Biochemist: The target is a VanZ family protein from an Omnitrophica bacterium: MPDKSGYIRFLKFWLPVYLYAGLIFIYSAQSSVAFVPEILYGDKLLHFVEYAILGYLIARAAKNSSSLQLRAHFRIFAVSLASLYGLSDEFHQYFVPGREVEILDALADAAGAVFGQMFLRA

The starting binder is a nanobody, numbered sequentially: QVQLQESGGGLVQAGGSLRLSCKASGIILSEYTNTWYRQAPGKERELVALISTLGDSDTVDSVKGRFTISRDNVQNTVYLEMNNLKPEDTAVYYCNAKNLATGEEYWGQGTQVTVSS

Co-folded model of the target and the binder:
């Protein structure tokens, strides 16, 4: 049975990750999305920003983990997990009418995650 | 006022040994996860070893078998025993105490360890 510190760590660090990933999934499942910037590669910028936030949140959770492995390798863990989530989200878009699977979205997701985790100090 | 004071650093030849100490005042170290970090010139600070509130300890792979962390609860002091030192271990070593539930965190000022070839 987890102690009180386990509850607090989950609510503070991992719950935001799950909620935000859920929002990305819900937004991704829509056939048409609002707030896409009207600039060249505006959708790639949106992907970059989305995954910068996700990468930051995962890195934050890993850095504050009780696990030596997660704390020691929090940057790689965050980029890897966020990038894998981005790939799975691209795969999911295959099944959404009006959406296309794009390799550049996956690259923007990974680049975003790299950028976002940089805001955490070692 | 909370203070963490590192000591025991210095210059040592490759293959040598050092013992770092971190004495705490204003907190009880056993109520925190205690961690040694190090930062080499031009590199990001990296975790080296930790000891939990329960006394469980671990070290990163690059120093496994060479470094050992321990805590003396009577003296409120955490130690890092460093054996078979290599030039790549040259860094400023920092003591850290962190409550993983609340995020409350304290740092020492650091102690220089220099390993010559």
């Amino acid at each position: 049975m987890p102690d009180k510190s386990g509850y607090i760590r989950f609510l503070k660090f991992w719950l935001p990750v799950y909620l935000y990933a859920g929002l990305i999934f819900i937004y991704s499942a829509q056939s048409s999305v609002a707030f896409v910037p009207e600039i060249l590669y505006g959708d790639k910028l949106l992907h970059f920003v989305e995954y910068a936030i996700l990468g930051y949140l995962i890195a934050r959770a890993a850095k504050n983990s009780s696990s030596l492995q997660l704390r020691a390798h929090f940057r790689i863990f965050a980029v890897s997990l966020a990038s894998l989530y981005g790939l799975s989200d691209e795969f999911h878009q295959y099944f959404v009418p009006g959406r296309e699977v794009e390799i550049l979205d996956a690259l923007a997701d990974a680049a975003g995650a790299v950028f976002g985790q940089m805001f955490l100090r070692a | 006022q909370v203070q963490l004071q590192e000591s025991g650093g210095g210059l040592v030849q490759a293959g040598g040994s050092l013992r770092l100490s971190c004495k705490a005042s204003g907190i009880i170290l056993s109520e925190y996860t205690n961690t040694w970090y190090r930062q080499a010139p031009g590199k990001e600070r990296e975790l080296v070893a930790l000891i939990s509130t329960l006394g469980d300890s671990d070290t990163v792979d690059s120093v496994k078998g060479r470094f050992t962390i321990s805590r003396d609860n009577v003296q409120n002091t955490v130690y890092l025993e460093m054996n078979n030192l290599k030039p790549e271990d040259t860094a400023v070593y920092y003591c850290n105490a962190k409550n993983l539930a609340t995020g409350e965190e304290y740092w020492g000022q650091g102690t220089q360890v220099t390993v010559s070839s």

Every structure and binding effect discussed here is computed, and none is measured.

Should I worry that histidine in place of the binder's Leu100 might wreck binding?

Structural biologist: Yes, binding is predicted to worsen. Leu100, in the CDR3 loop, rests against target Ser66. With the more polar histidine, the model finds no reliable placement for the binder. The starting sequence remains our template, the best design so far.

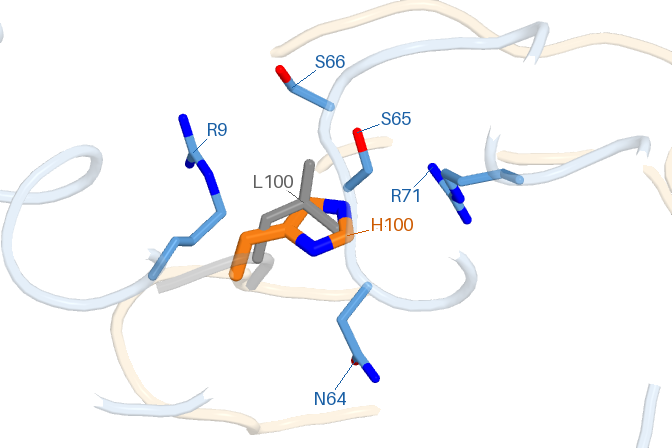
Histidine (orange) in place of Leu100 (gray), overlaid on the template's pose near target Asn64 and Ser66 (blue). Here and below, any dashes link polar atoms that lie close in one sampled model; the text goes by what most predictions agree on, which may be fewer bonds.

Biochemist: Which way does affinity move with proline in place of Thr35?

Structural biologist: Downward, by prediction, and the pose becomes uncertain. This CDR1 threonine hydrogen-bonds to target Arg71. Proline has no hydroxyl and constrains the backbone, either of which could matter.

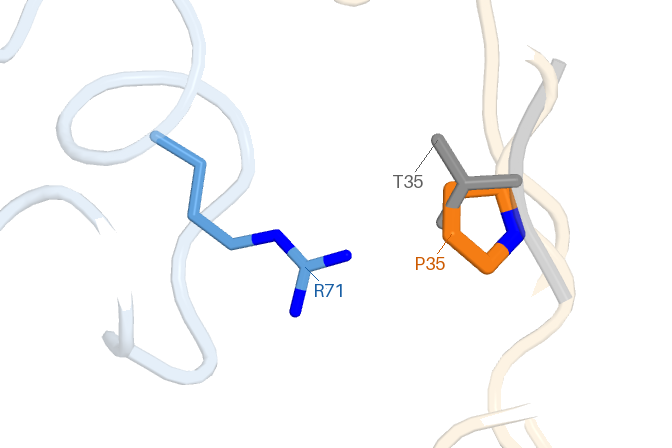
Proline in place of Thr35, beside target Arg71.

Biochemist: Would histidine in place of Leu100, with isoleucine in place of Ala101, help or hurt?

Structural biologist: Hurt, the model says. These CDR3 neighbors normally touch target Ser66 and Ser5, respectively, and the variant has no dependable pose. Histidine is unfavorable alone, so isoleucine needn't be responsible.

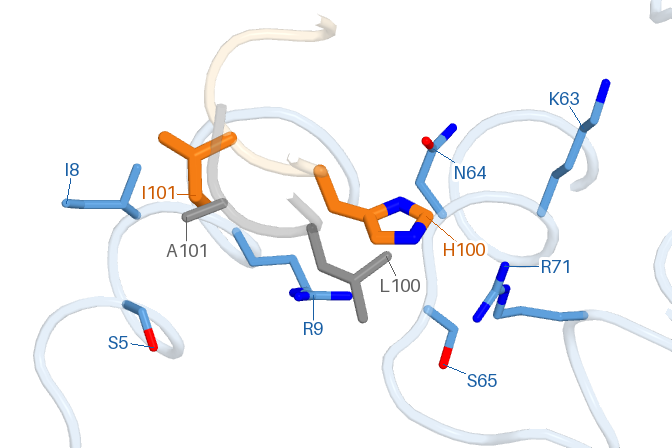
Histidine and isoleucine in place of Leu100 and Ala101, near target Ser5, Arg9 and Asn64.

Biochemist: Would alanine in place of Thr59, with glutamate in place of Gly103, compromise the binder's hold?

Structural biologist: Unlikely; the predicted hold tightens, and this becomes the template. Position 59, in CDR2, only grazes target Leu68 either way. In CDR3, glycine has no steady contact, whereas Glu103 lies against target Lys12 and Phe13, forms a salt bridge with Lys12 and hydrogen-bonds to Asn64. Binder Ala101 trades target Ser5 for a backbone hydrogen bond to Lys12. Charge pairing is a plausible explanation, though this variant can't separate the substitutions.

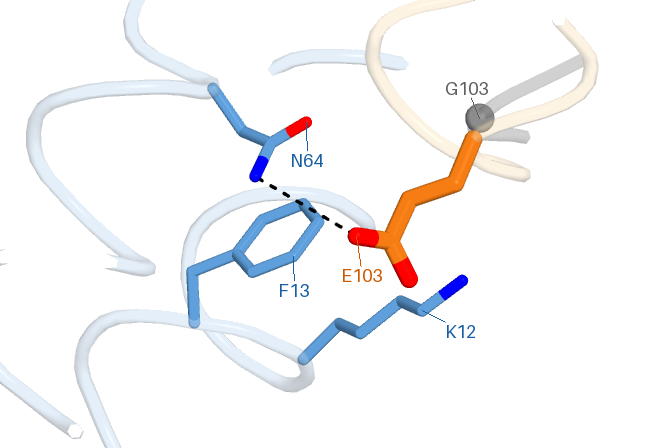
Glutamate in place of Gly103, with target Lys12, Phe13 and Asn64.

Biochemist: Is histidine in place of Leu100 a worry on this template?

Structural biologist: Yes, predicted binding worsens sharply. Leucine still sits against target Ser66, and exchanging it again leaves the docking unresolved.

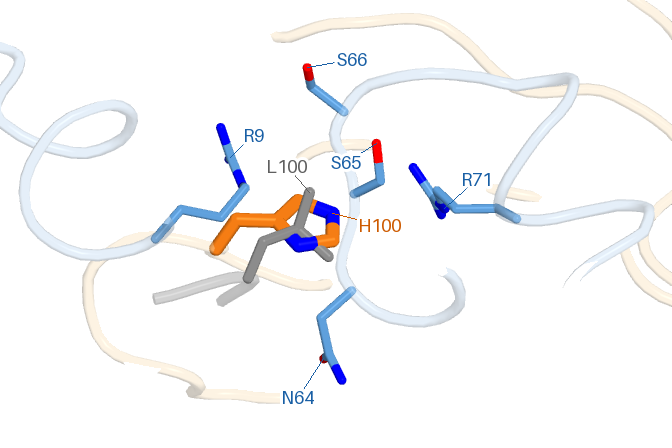
Histidine in place of Leu100, near target Arg9, Asn64 and Ser66.

Biochemist: Where does affinity go with tyrosine in place of Asp56, histidine in place of Leu100 and isoleucine in place of Ala101?

Structural biologist: Far downward in the prediction, with no trustworthy pose. In the template, Asp56 of CDR2 has no lasting contact, Leu100 touches target Ser66, and Ala101's backbone bonds to target Lys12. Histidine alone could account for the drop.

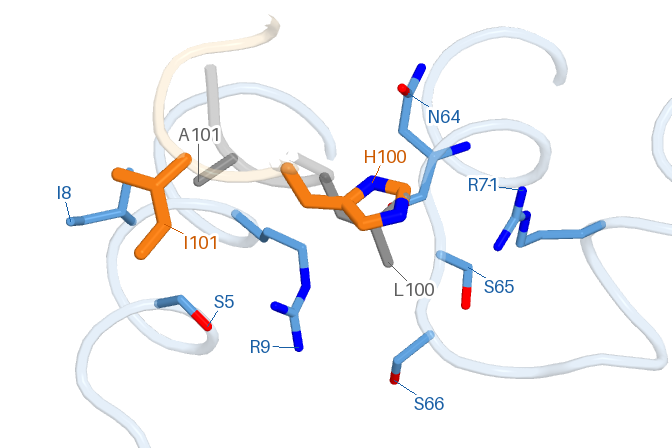
Histidine and isoleucine in place of Leu100 and Ala101, overlaid on the template's pose near target Ser5, Arg9 and Ser66.

Biochemist: Do phenylalanine in place of Ala59, isoleucine in place of Ala101 and tyrosine in place of Thr102 help or hurt?

Structural biologist: They're expected to hurt badly. Ala59 skims target Leu68, and the backbones at binder positions 101 and 102 hydrogen-bond to target Lys12. The added bulk may disturb this arrangement, but without a credible pose I can't say where.

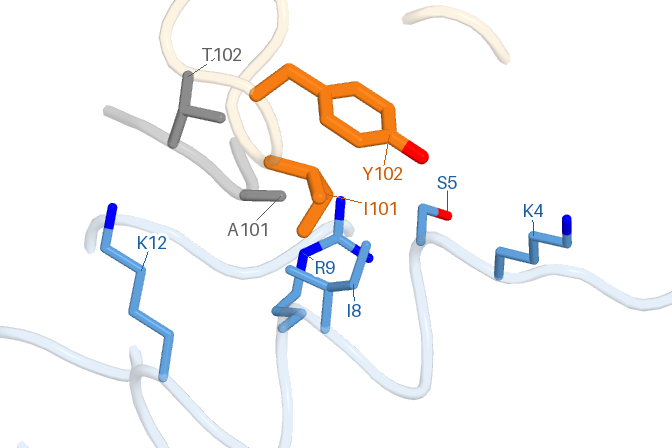
Isoleucine and tyrosine in place of Ala101 and Thr102, near target Ser5, Arg9 and Lys12.

Biochemist: Would threonine in place of Ser57, with tyrosine in place of Leu100, loosen the hold?

Structural biologist: Yes, greatly, according to the model, which can't place this variant securely. Ser57, in CDR2, has no regular partner, while Leu100 meets target Ser66. That makes tyrosine the likelier cause, though neither is tested alone.

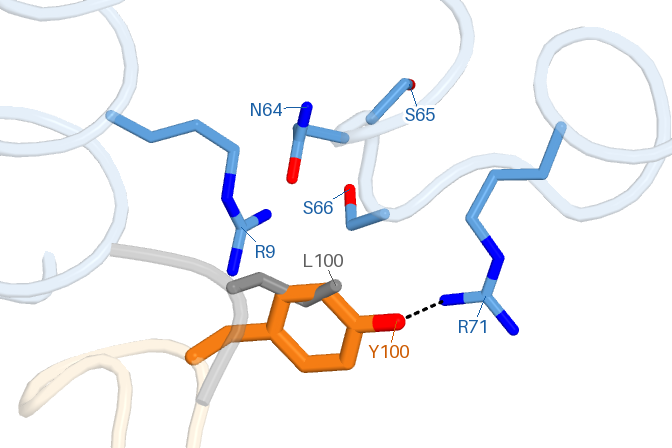
Tyrosine in place of Leu100, near target Asn64, Ser66 and Arg71.

Biochemist: Should leucine in place of Ala59, with tyrosine in place of Thr102, concern me?

Structural biologist: Yes, computed binding is much poorer and the pose unreliable. Once more, larger side chains replace both the alanine near target Leu68 and the threonine whose backbone holds target Lys12. Either position might be short of room.

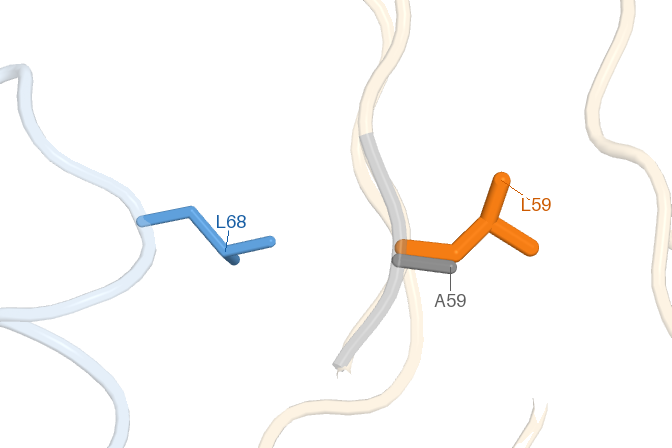
Leucine in place of Ala59, beside target Leu68.

Biochemist: Which direction does affinity take with just isoleucine in place of Ala101?

Structural biologist: Upward, by prediction, giving a new template. Isoleucine keeps the backbone hydrogen bond to target Lys12 and adds packing against Ser5, Ile8 and Arg9. Its branched hydrocarbon probably covers surface that alanine can't reach. In the binder's framework, Glu44 gains packing with target Arg75, and Leu47 with target Ala72. The earlier losses involving this isoleucine probably stem from its companions.

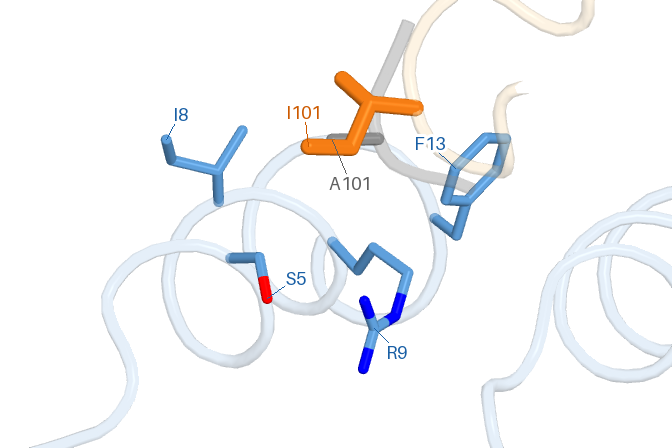
Isoleucine in place of Ala101, with target Ser5, Ile8 and Arg9.

Biochemist: Would arginine in place of Asn96, with valine in place of Leu100, help or hurt?

Structural biologist: Hurt considerably, in the model, and no clear pose emerges. Asn96, in CDR3, has no steady contact, and Leu100 now leans on target Asn64. Valine may be too short, or arginine may be repelled by this positively charged surface.

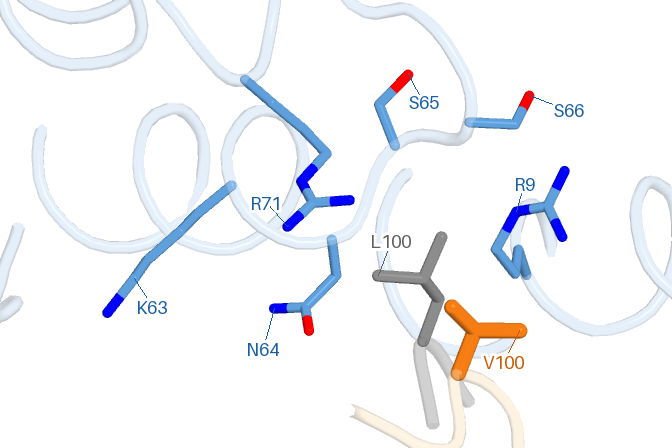
Valine in place of Leu100, overlaid on the template's pose near target Arg9 and Asn64.

Biochemist: With Ile101 present, would histidine in place of Leu100 compromise the hold?

Structural biologist: Yes, the predicted hold weakens. Where leucine rests on target Asn64, histidine hydrogen-bonds to it and touches Arg9. Binder Glu103 gains packing on target Lys12 but loses Asn64, and binder Leu47 leaves target Ala72. The new bond may merely replace an existing one.

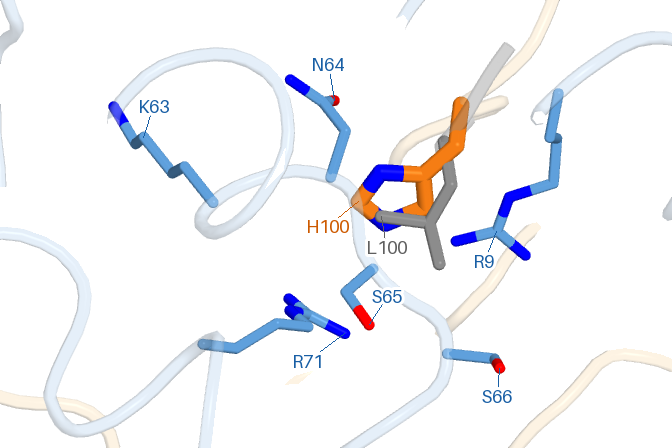
Histidine in place of Leu100, with target Arg9, Asn64 and Arg71.

Biochemist: Could glutamine in place of Thr33 wreck binding?

Structural biologist: Yes, binding is predicted to fall steeply. This CDR1 threonine hardly reaches target Arg71, and the longer glutamine hydrogen-bonds to it, while binder Glu103 loses its bond to target Asn64. That exchange doesn't explain so large a drop.

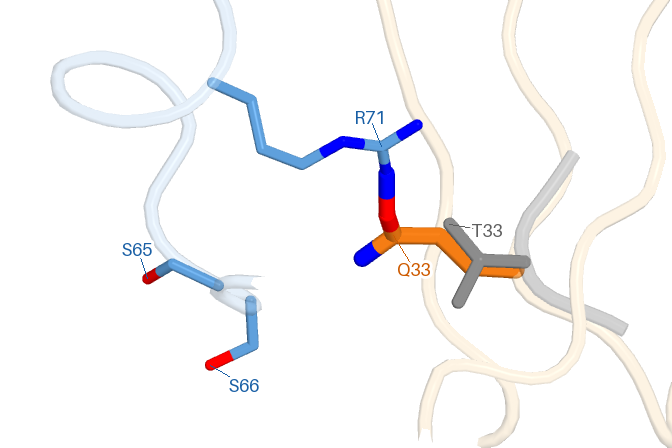
Glutamine in place of Thr33, near target Ser66 and Arg71.

Biochemist: How does affinity move with serine in place of Thr35, tyrosine in place of Leu50 and phenylalanine in place of Leu100?

Structural biologist: Far downward, as modelled, with no convincing pose. All three replaced residues engage the target: Thr35 bonds to Arg71, Leu50 of CDR2 lies on Leu68, and Leu100 meets Asn64. The rigid rings may fit poorly, but I can't single out a cause.

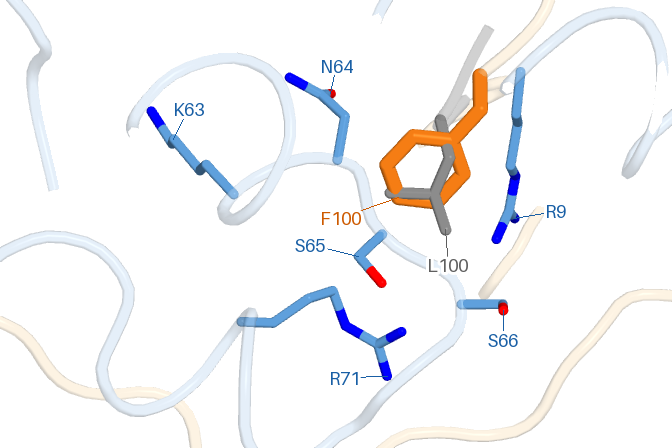
Phenylalanine in place of Leu100, near target Arg9, Asn64 and Arg71.

Biochemist: Does restoring glycine in place of Glu103 help or hurt?

Structural biologist: It's predicted to hurt a great deal. In this template, glutamate packs against target Phe13 and Asn64 and hydrogen-bonds to the latter; glycine only brushes Lys12. Binder Leu47 and Leu100 also lose target Ala72 and Asn64, respectively. This isolates glutamate's contribution and suggests it steadies the wider interface.

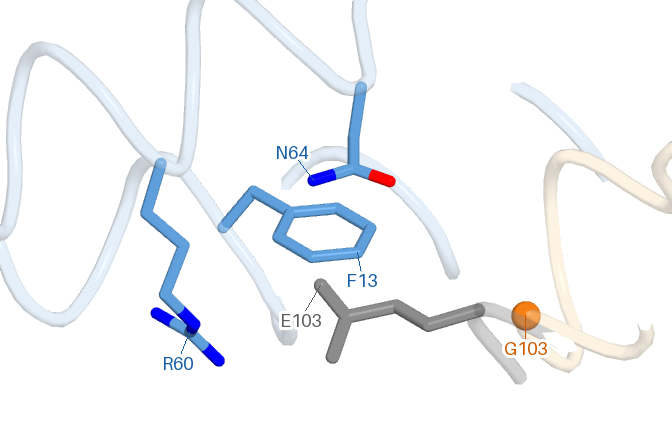
Glycine in place of Glu103, near target Phe13, Arg60 and Asn64.

Biochemist: Would asparagine in place of Thr35, valine in place of Leu50 and tyrosine in place of Asp56 compromise the hold?

Structural biologist: Unlikely; the computed hold tightens, so all three enter the template. Asparagine's amide preserves the hydrogen bond to target Arg71, the smaller valine still meets target Leu68, and position 56 remains without a steady partner. Binder Glu44 loses packing on target Arg75. These contacts don't account for the gain.

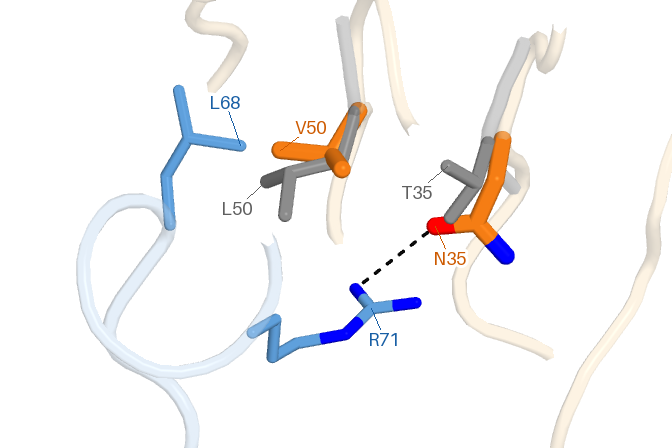
Valine and asparagine in place of Leu50 and Thr35, with target Leu68 and Arg71.

Biochemist: Should I worry about aspartate in place of Asn99, with histidine in place of Leu100?

Structural biologist: No, binding is expected to improve, and the template takes both. Position 99, in CDR3, has no steady contact either way. Leucine lies against target Asn64 and Arg71; histidine packs against Arg9 and Asn64 and hydrogen-bonds to Asn64. Binder Val50 moves from target Leu68 to Met1, and binder Ser52 touches Met1 and bonds to the backbone of target Pro2. Binder Leu47 loses target Ala72, and Glu103 its bond to Asn64.

Histidine is unfavorable alone on earlier templates, so context seems decisive. Aspartate's charge may suit this basic surface, or the preceding substitutions may accommodate histidine.

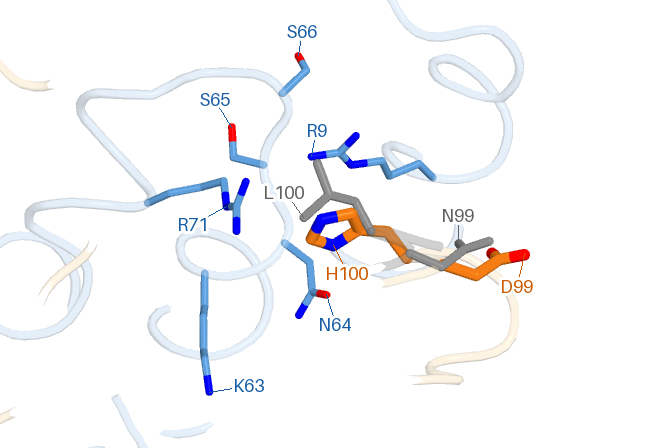
Aspartate and histidine in place of Asn99 and Leu100, near target Arg9, Asn64 and Arg71.

Biochemist: Which way does affinity go with lysine in place of Ser52 and aspartate in place of Thr53?

Structural biologist: Steeply downward, by prediction, and the pose is unresolved. These CDR2 residues hold the target's N-terminus: Ser52 engages Met1 and Pro2, while Thr53 hydrogen-bonds to Asp3 and the backbone of Lys4. Lysine may crowd the site, and aspartate may repel Asp3.

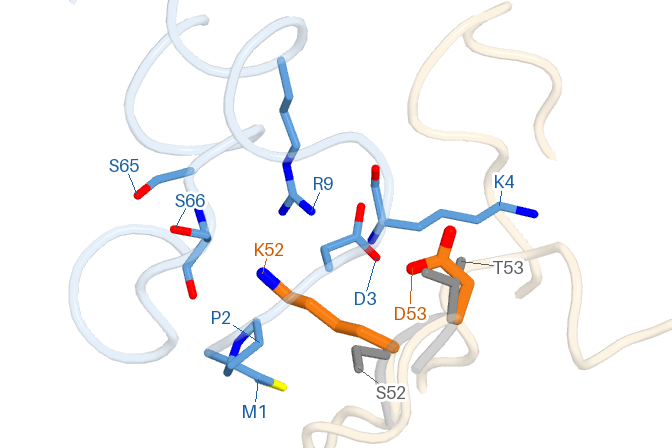
Lysine and aspartate in place of Ser52 and Thr53, overlaid on the template's pose near target Met1, Pro2, Asp3 and Lys4.

Biochemist: Would phenylalanine in place of Tyr56, histidine in place of Lys98 and tryptophan in place of His100 help or hurt?

Structural biologist: Hurt markedly, the model says. Either ring at 56 now rests on target Pro2, and CDR3 position 98 only grazes target Asn64 either way. Tryptophan keeps packing on target Arg9 and Asn64 and adds Arg71, but lacks histidine's hydrogen bond. Binder Ile101 loses target Arg9 and its bond to Lys12, and binder Thr53 its bond to target Lys4. Tryptophan's bulk may displace them, though it isn't tested alone.

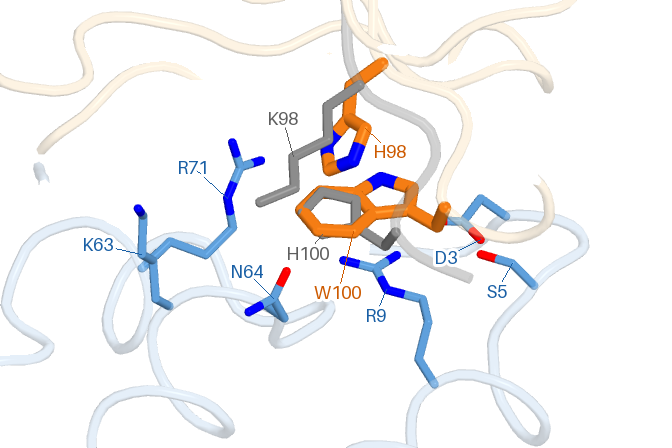
Tryptophan and histidine in place of His100 and Lys98, near target Arg9, Asn64 and Arg71.

Biochemist: Which design comes out best?

Structural biologist: The template carrying Asn35, Val50, Tyr56, Ala59, Asp99, His100, Ile101 and Glu103. It has a confident modelled interface and is predicted to bind far better than the start: QVQLQESGGGLVQAGGSLRLSCKASGIILSEYTNNWYRQAPGKERELVAVISTLGYSDAVDSVKGRFTISRDNVQNTVYLEMNNLKPEDTAVYYCNAKDHITEEEYWGQGTQVTVSS

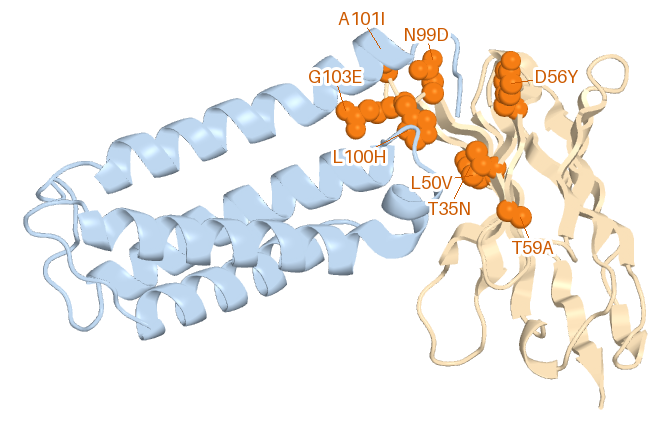
The final complex, with the target pale blue, the binder pale orange and the side chains that differ from the start as orange spheres.

Biochemist: So what does this target want from a binder?

Structural biologist: The predictions most clearly favor two CDR3 residues: glutamate at 103, against target Lys12 and Phe13, and hydrophobic isoleucine at 101, against target Ser5, Ile8 and Arg9. At 100 they favor leucine, with histidine succeeding only alongside Asp99 on the later template.

The favored design also offers hydrogen-bonding side chains at 35 and 37 to target Arg71, an acid at 44 to target Arg75, and Leu47 to target Leu68. Small hydroxyl-bearing residues at 52 and 53 hold the target's N-terminus.

The predictions argue against proline at 35, glutamine at 33 and glycine at 103. Less certainly, since these come only in combinations, they discourage added bulk at 59 and 102, larger aromatics at 100, and charges at 52 and 53.